# Designing a minibinder for a TF-B3 domain-containing protein

The target is a TF-B3 domain-containing protein from Malvaceae, or possibly one domain of it.

Target sequence: MGVPPLYSETNEIFSKDLSETDVGVRLSFPMKALKVFQFLEGENKMEFEAADGIGKRWIFGLSKRKARHPKPVLSSGWLAYVRAKGLQIKDRFVLYGDLDNLSTKKRFRVRAQRKVRRPIKLFGKEIHVEEVWVDVEELEGLKREVSRSIL

Starting binder sequence: QSELERKMDLLRDEFEFAEEFGGSEEMLEVYANIAKMTAAEYGDEMREIAEDFLARMEEKLAAARERGDEEEIKIAEQNIKNVKIFIEYLDANQ

Co-folded model of the target and the binder:
Amino acid sequence: MGVPPLYSETNEIFSKDLSETDVGVRLSFPMKALKVFQFLEGENKMEFEAADGIGKRWIFGLSKRKARHPKPVLSSGWLAYVRAKGLQIKDRFVLYGDLDNLSTKKRFRVRAQRKVRRPIKLFGKEIHVEEVWVDVEELEGLKREVSRSIL
Amino acid sequence: QSELERKMDLLRDEFEFAEEFGGSEEMLEVYANIAKMTAAEYGDEMREIAEDFLARMEEKLAAARERGDEEEIKIAEQNIKNVKIFIEYLDANQ
């Protein structure tokens, strides 16, 4: 085994900008991400647990069809997650996981992100507008944090 | 045209999923969302698709009962219940 630096949030399994169908129905799951998951013999659905950016745990159902084209999706738990995070079309969903498969515990993390526009000013004049991805929970938290840093 | 075809494909895919995995309370929420998105402009088309699916599930239920296939009976029964609720959702959103 090489260096084990891979428990960081940078161990991304995938990220996806959400479509209308993803927000309204089910998350279309990338085929290549199936490699991370072990289905029980003969089964085509399973559950996995993931922690979000504020430490809440979510249980998602991952389903793949038995047909020639598996078409994997997150189904159970997904719309509850969408509502709780207020996710919208073009918001971003990110799944992180452990890359070191020597662990008997699979730890997953999820982030829900929104692209926000942030002006950059020099000498009081707006010179550029920057677009950044920000965790949706941090958008709520930023209002509370400002009271500590200024005045 | 293209948007109509996308909405019809959405509903057909949902019925294909339900045929394989069966319905649940979360599936009813999915059906409610689809009906809400489609009833005003595409309600007749969605109803035709739903009624075709209903007929197919009733045929599957009858065949499953002849074989004594309890798992298929449960799936077909739940799907019939859910698609009837979907049709009610379409009517409610017109």
């Amino acid at each position: 085994m090489g260096v084990p630096p891979l428990y960081s949030e940078t161990n991304e399994i995938f990220s996806k900008d959400l479509s209308e169908t993803d927000v309204g129905v089910r998350l279309s799951f990338p085929m290549k991400a199936l490699k991370v998951f072990q289905f029980l013999e003969g089964e085509n659905k399973m559950e996995f647990e993931a922690a979000d950016g504020i430490g809440k745990r979510w249980i998602f159902g991952l389903s793949k069809r038995k047909a020639r084209h598996p078409k994997p999706v997150l189904s159970s738990g997904w719309l509850a997650y969408v509502r709780a995070k207020g996710l919208q079309i073009k918001d971003r969903f990110v799944l992180y996981g452990d890359l070191d498969n020597l662990s008997t515990k699979k730890r997953f993390r999820v982030r829900a992100q929104r692209k926000v526009r942030r002006p950059i000013k020099l000498f009081g004049k707006e010179i550029h507008v920057e677009e950044v991805w920000v965790d949706v929970e941090e958008l709520e938290g930023l209002k509370r944090e400002v009271s500590r840093s200024i005045l | 045209q293209s948007e109509l075809e996308r909405k019809m494909d959405l509903l057909r895919d949902e019925f294909e999923f339900a045929e394989e995995f069966g319905g649940s309370e979360e599936m009813l929420e999915v059906y409610a969302n689809i009906a809400k998105m489609t009833a005003a402009e595409y309600g007749d088309e969605m109803r035709e698709i739903a009624e075709d699916f209903l007929a197919r599930m009733e045929e599957k239920l009858a065949a499953a009962r002849e074989r004594g296939d309890e798992e298929e009976i449960k799936i077909a029964e739940q799907n019939i219940k859910n698609v009837k609720i979907f049709i009610e959702y379409l009517d409610a959103n017109q």

Every structure and binding outcome described here is a computational prediction, not a measurement.

## 1. L10A and F17Y

Q: What do L10A and F17Y, both in helix 1, do to the starting binder?

A: They are predicted to impair binding. Originally, L10 rests against target T21 and V25, and F17 against target R26, S63, V73 and S75. The candidate cannot be placed reliably, perhaps because alanine covers less surface or tyrosine's hydroxyl fits poorly. The starting design remains the reference, meaning the best so far.

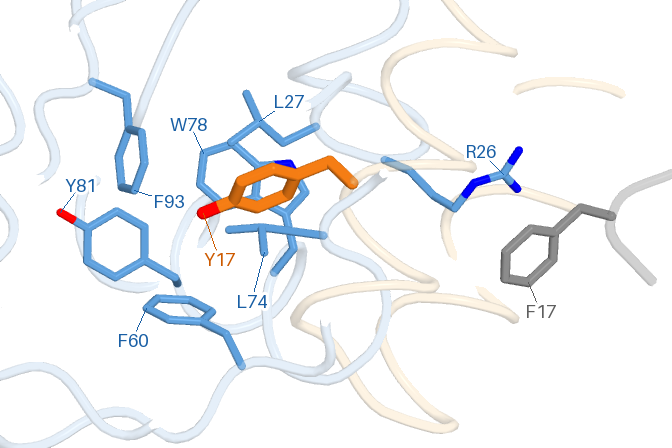
F17Y overlaid on the earlier pose, with the old side chain gray, the new one orange and target residues, including R26, L74 and W78, blue. In every panel, a dashed line is a polar contact in that particular model; the text follows the consensus of the predictions, so the two can differ.

## 2. E26D and I75M

Q: How does E26D in helix 2 fare together with I75M in helix 3?

A: The pair is expected to enhance affinity greatly. Both acids at position 26 only graze target S75, S76, G77 and L79, with aspartate also brushing target R26. Position 75 makes no lasting contact either way. Elsewhere, binder E14 and N33 gain packing against target R26 and G24, respectively, which may outweigh binder E3 approaching the like-charged target E20. Neither substitution can be credited alone, and both enter the reference.

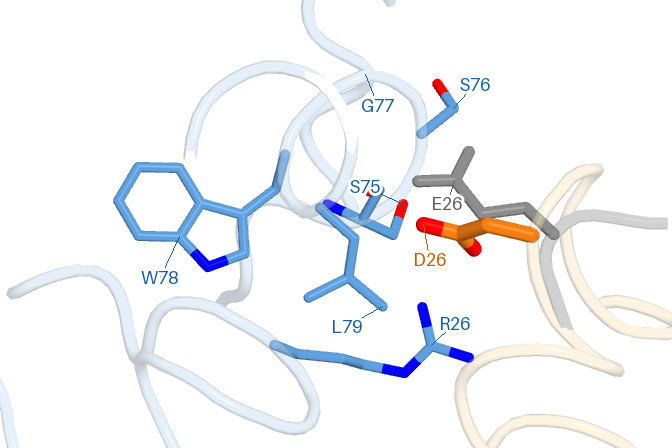
E26D beside target R26, S75, S76, G77 and L79.

## 3. E29D and I34N

Q: What follows from E29D and I34N in helix 2?

A: This is a much poorer predicted binder, so neither is kept. In the reference, E29 lies against target L79 and forms a salt bridge with target R83, while I34 meets target V25. These contacts vanish, the binder shifts, and its E14 loses packing against target V25 and R26. Aspartate may be too short, and polar asparagine a poor partner for valine.

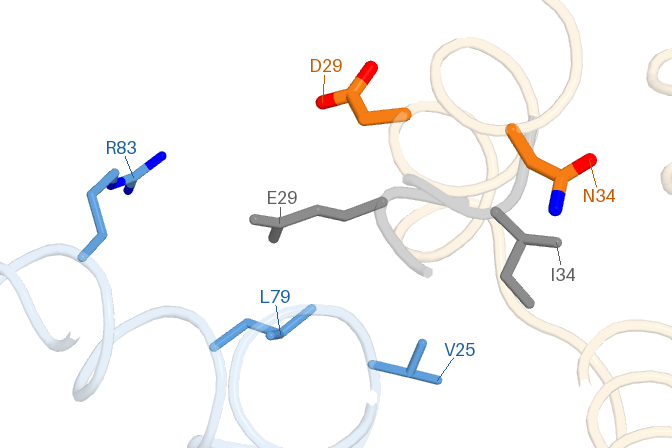
E29D and I34N with target V25, L79 and R83.

## 4. E16W and I34Y

Q: What about two aromatic substitutions, E16W in helix 1 and I34Y in helix 2?

A: The predicted effect is strongly negative, and the reference stands. E16 normally pairs with target R65, and I34 touches target V25, but this candidate has no dependable bound structure. Tryptophan removes a complementary charge, and tyrosine may be too bulky for its site.

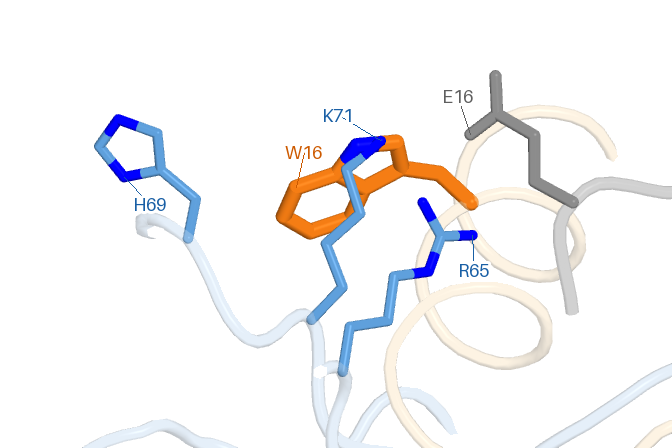
E16W overlaid on the earlier pose, near target R65, H69 and K71.

## 5. E14M and D26S

Q: How does the binder respond to E14M in helix 1 and D26S in helix 2?

A: They are expected to reduce affinity sharply and are dropped. E14 lies against target V25 and R26, forming a salt bridge with the latter, while D26 only skims the target. Both substitutions remove a negative charge, but with no trustworthy placement for the candidate, the cause remains open.

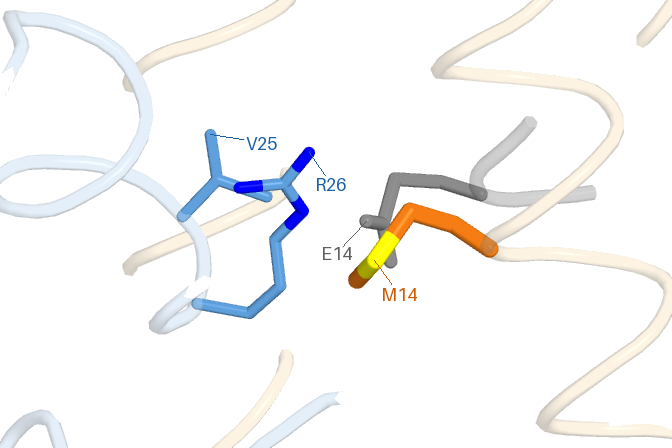
E14M beside target V25 and R26.

## 6. R56E

Q: What does a charge reversal in helix 2, R56E, do?

A: It is predicted to impair binding severely, so R56 stays. The arginine has no persistent target contact, yet replacing it leaves the binding mode uncertain. The contacts do not explain this, though the binder's fold or overall charge could be involved.

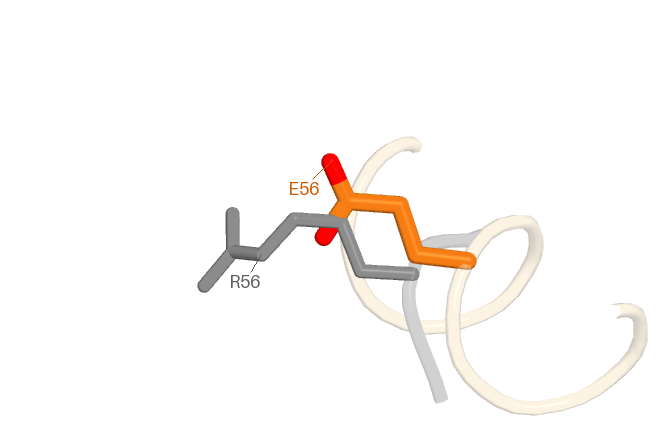
R56E overlaid on the earlier pose, with no target residue close enough to draw.

## 7. E25Q and E29L

Q: What happens when helix 2 takes E25Q and E29L?

A: The candidate is a poorer predicted binder and is set aside. Q25 lacks the contact E25 makes with target S76. L29 still touches target L79 but cannot form glutamate's salt bridge with target R83. Candidate 3 also loses that bridge, suggesting that it matters, although neither candidate isolates it.

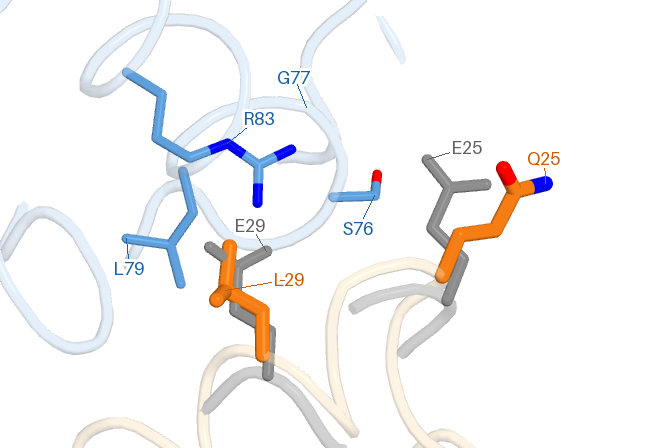
E25Q and E29L with target S76, G77, L79 and R83.

## 8. F17A and F21Y

Q: What comes of changing two helix 1 phenylalanines through F17A and F21Y?

A: This is expected to reduce affinity greatly, and both phenylalanines stay. F17 covers target R26, S63, V73 and S75, while F21 covers target N44, K45, S63 and R65. No reliable complex emerges for the candidate. Alanine probably leaves a gap over the target's strands, and tyrosine's hydroxyl may be hard to accommodate.

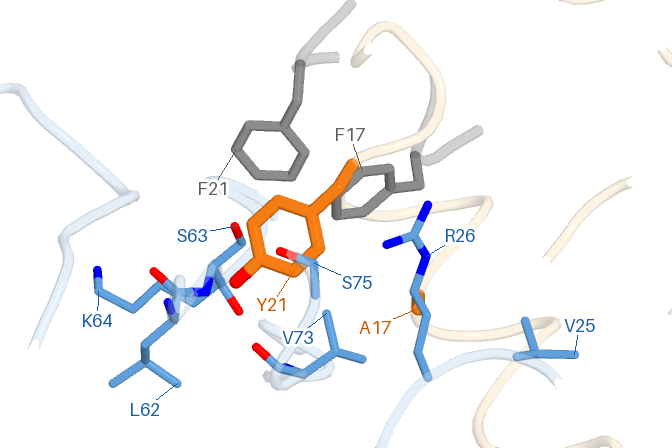
F17A and F21Y overlaid on the earlier pose, near target R26, S63, V73 and S75.

## 9. E25D and I85A

Q: Where do E25D in helix 2 and I85A in helix 3 lead?

A: They are predicted to improve binding, and both join the reference. The shorter D25 gives up contact with target S76, position 85 has no stable contact before or after, and binder V30 loses its packing against target V25. These contact changes do not account for the gain.

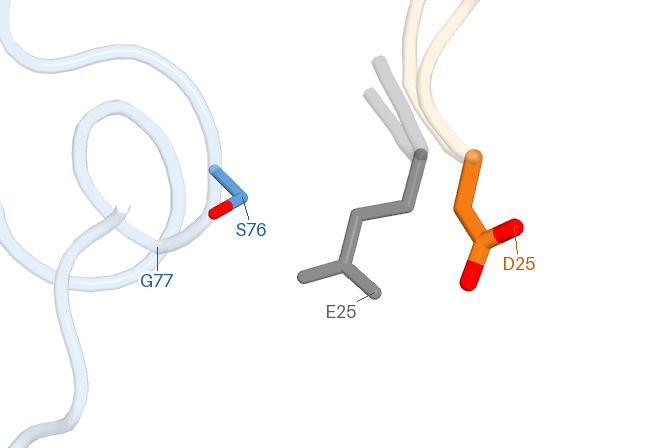
E25D near target S76 and G77.

## 10. R6F and A63E

Q: What is the effect of R6F in helix 1 with A63E in helix 2?

A: The predicted effect is negative, leaving the reference unchanged. Neither original residue steadily engages the target. F6 just brushes target T21, and E63 gains no partner. A largely exposed hydrophobic ring could be a cost, but the contacts offer little explanation.

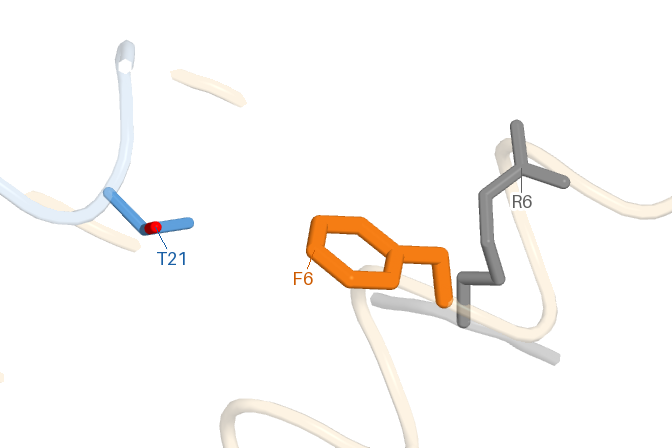
R6F near target T21.

## 11. D9E and Y89F

Q: How do two conservative substitutions, D9E in helix 1 and Y89F in helix 3, perform?

A: Together they give a poorer predicted binder, which is not adopted. One lengthens an acid and the other removes a hydroxyl. Neither position holds a target contact in either design, so the interface supplies no clear reason.

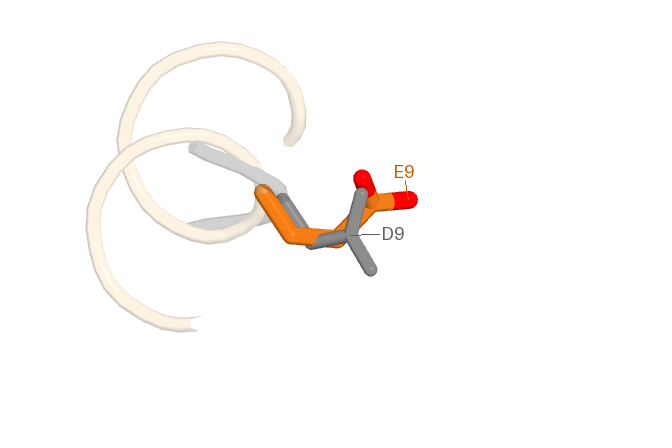
D9E, with no target residue close enough to draw.

## 12. F21W and N33H

Q: What do F21W in helix 1 and N33H in helix 2 bring?

A: They are predicted to impair binding heavily and are discarded. F21 fits against target N44, K45, S63 and R65, while N33 touches target G24 and hydrogen-bonds to its backbone. The candidate finds no convincing position on the target, possibly because one or both larger side chains crowd these sites.

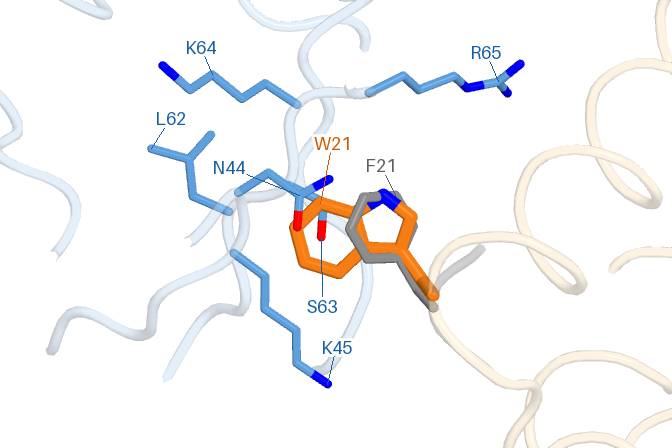
F21W overlaid on the earlier pose, near target N44, K45, S63 and R65.

## 13. E14W

Q: What does E14W in helix 1 do on its own?

A: It is expected to enhance affinity and becomes part of the reference. Tryptophan gives up the salt bridge with target R26 but keeps the packing against target V25 and R26. Its broad ring plausibly suits both the valine and arginine's long, flat-ended side chain. Binder E16 also gains a salt bridge with target K71, and binder V30 regains target V25. Meanwhile, binder F17 loses contact with target R26 and S63, and binder M37 with target G24.

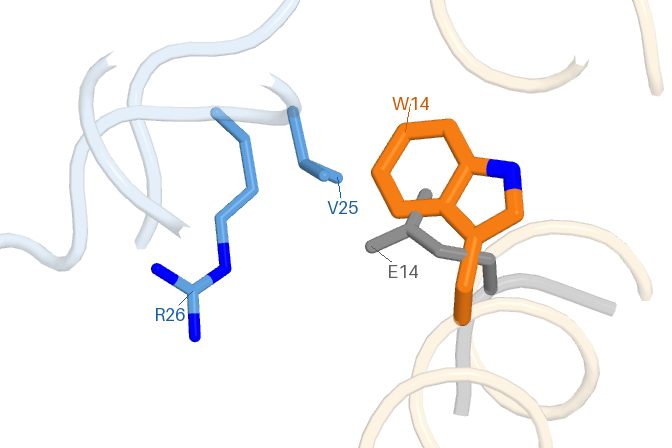
E14W beside target V25 and R26.

## 14. F21S

Q: How does F21S, a small polar replacement in helix 1, fare?

A: It makes a far poorer predicted binder, so F21 is retained. Of the ring's partners, target N44, K45, S63 and R65, serine keeps only K45. The binder shifts and gains some packing elsewhere, but its K7 and E16 lose their salt bridges with target E20 and K71, respectively. The phenyl ring appears to help hold helix 1 in position.

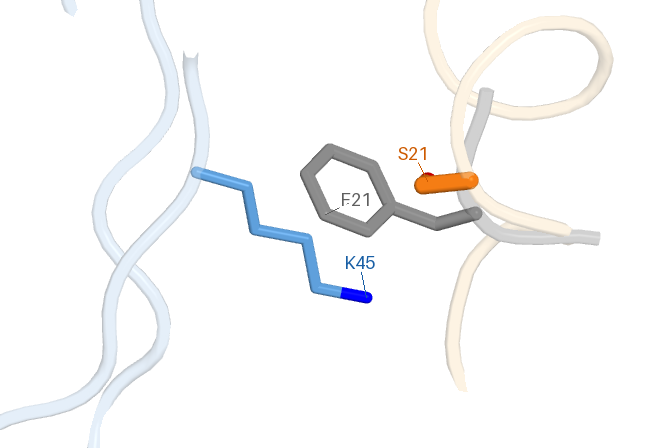
F21S near target K45, with the old binder overlaid on the new pose.

## 15. E16A and F17W

Q: What results from combining E16A and F17W in helix 1?

A: The predicted effect is strongly negative, and neither is carried forward. A16 only grazes target R65, whereas E16 forms salt bridges with target R65 and K71. W17 keeps target S75 and hydrogen-bonds to target S63, but loses target V73. That bond and new packing between binder D13 and target K71 apparently cannot offset the losses.

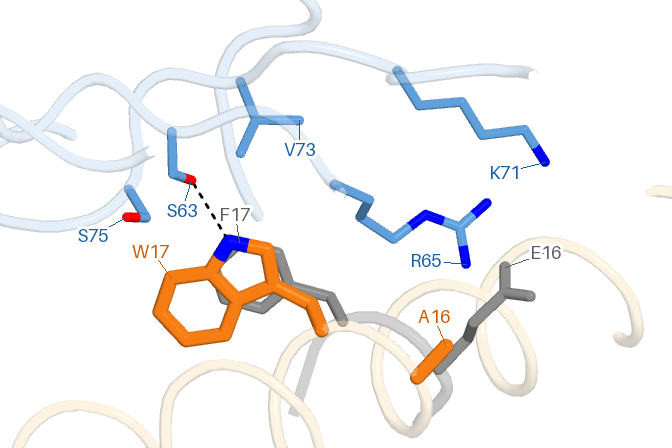
E16A and F17W with target S63, R65, K71, V73 and S75.

## 16. D13G

Q: What happens with D13G in helix 1?

A: It is expected to reduce affinity substantially, so D13 stays. Aspartate forms salt bridges with target R65 and K71, plus a backbone hydrogen bond with that arginine. With glycine, the bound arrangement is uncertain. Losing the charge and loosening the helix could both contribute.

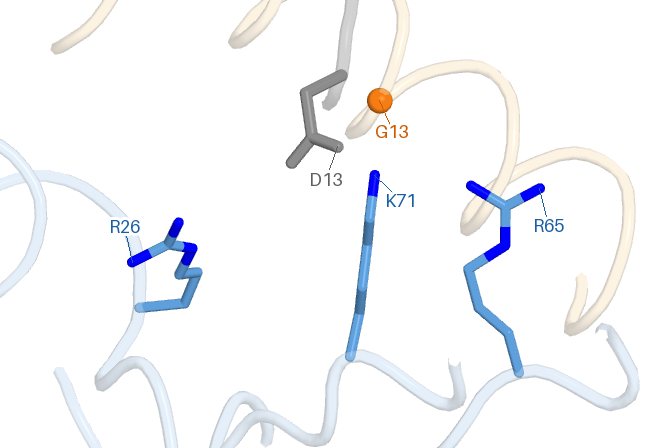
D13G near target R26, R65 and K71.

## 17. W14P

Q: How does W14P in helix 1 compare with the reference?

A: It is predicted to impair binding severely, and W14 remains. The ring that covers target V25 and R26 is gone, and the candidate cannot be positioned with confidence. Proline lacks the backbone NH used in helical hydrogen bonds, so it may also distort the helix.

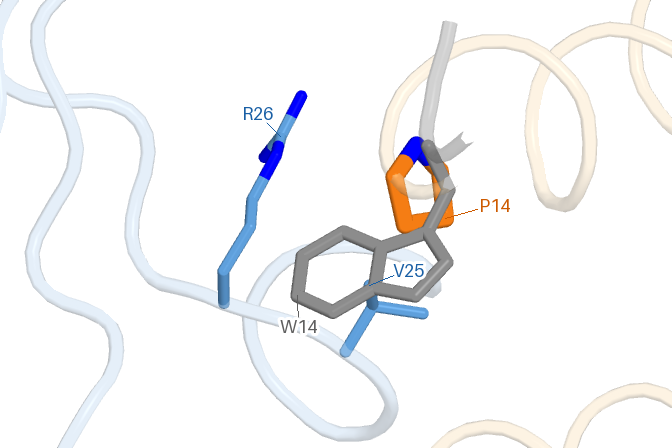
W14P overlaid on the earlier pose, beside target V25 and R26.

## 18. D9E and D26E

Q: What does lengthening two acids, with D9E in helix 1 and D26E in helix 2, do?

A: The result is a better predicted binder and the new reference. Position 9 still makes no stable contact. Where D26 only skims target S76, E26 rests against it and hydrogen-bonds to the backbone of target G77. Binder F17 also regains target S63. Glutamate's reach may help in this setting, but the substitution is not isolated, and its reverse is part of the gain in candidate 2.

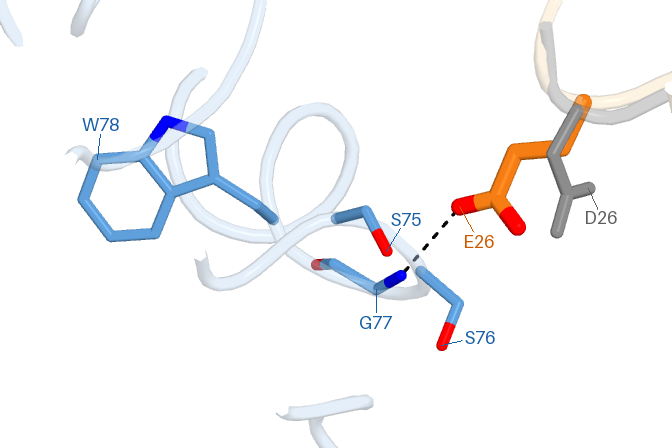
D26E beside target S75, S76, G77 and W78.

## What this target wants from a binder

Candidate 18 is the best overall and a far better predicted binder than the start. It carries D9E, E14W, E25D, I75M and I85A, with position 26 back at glutamate.

Final binder sequence: QSELERKMELLRDWFEFAEEFGGSDEMLEVYANIAKMTAAEYGDEMREIAEDFLARMEEKLAAARERGDEEEIKMAEQNIKNVKAFIEYLDANQ

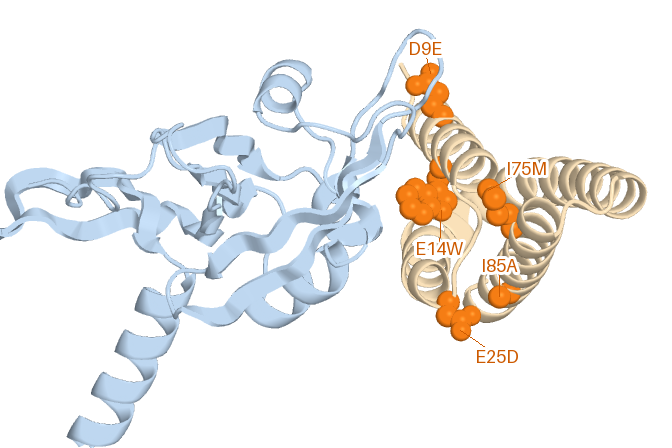
The final complex, with the target pale blue, the binder pale orange and side chains that differ from the start as orange spheres.

On helix 1, the predictions favor an aromatic row: W14 against target V25 and R26, F17 over target S63, V73 and S75, and F21 against target N44, K45, S63 and R65. Alongside it, they favor acids at binder positions 13 and 16 to pair with target R65 and K71. The modelled interface also joins binder K7 to target E20, binder L10 to target T21, and binder E20 to target N44, R65 and K66.

On helix 2, the preferred design has a long acid, E29, reaching target R83, hydrophobic V30 and I34 against target V25, and the amide of N33 at the backbone of target G24. An acid at binder position 26 sits by target S76 and G77, though its best length is unsettled.

The predictions disfavor glycine at binder position 13, proline at 14 and serine at 21. Candidates with other rings at 17 or 21, or replacements at 16, 29 or 34, also fall behind, though always with a second substitution present. R56E is disfavored too, so even a position without a target contact should not be assumed free to change.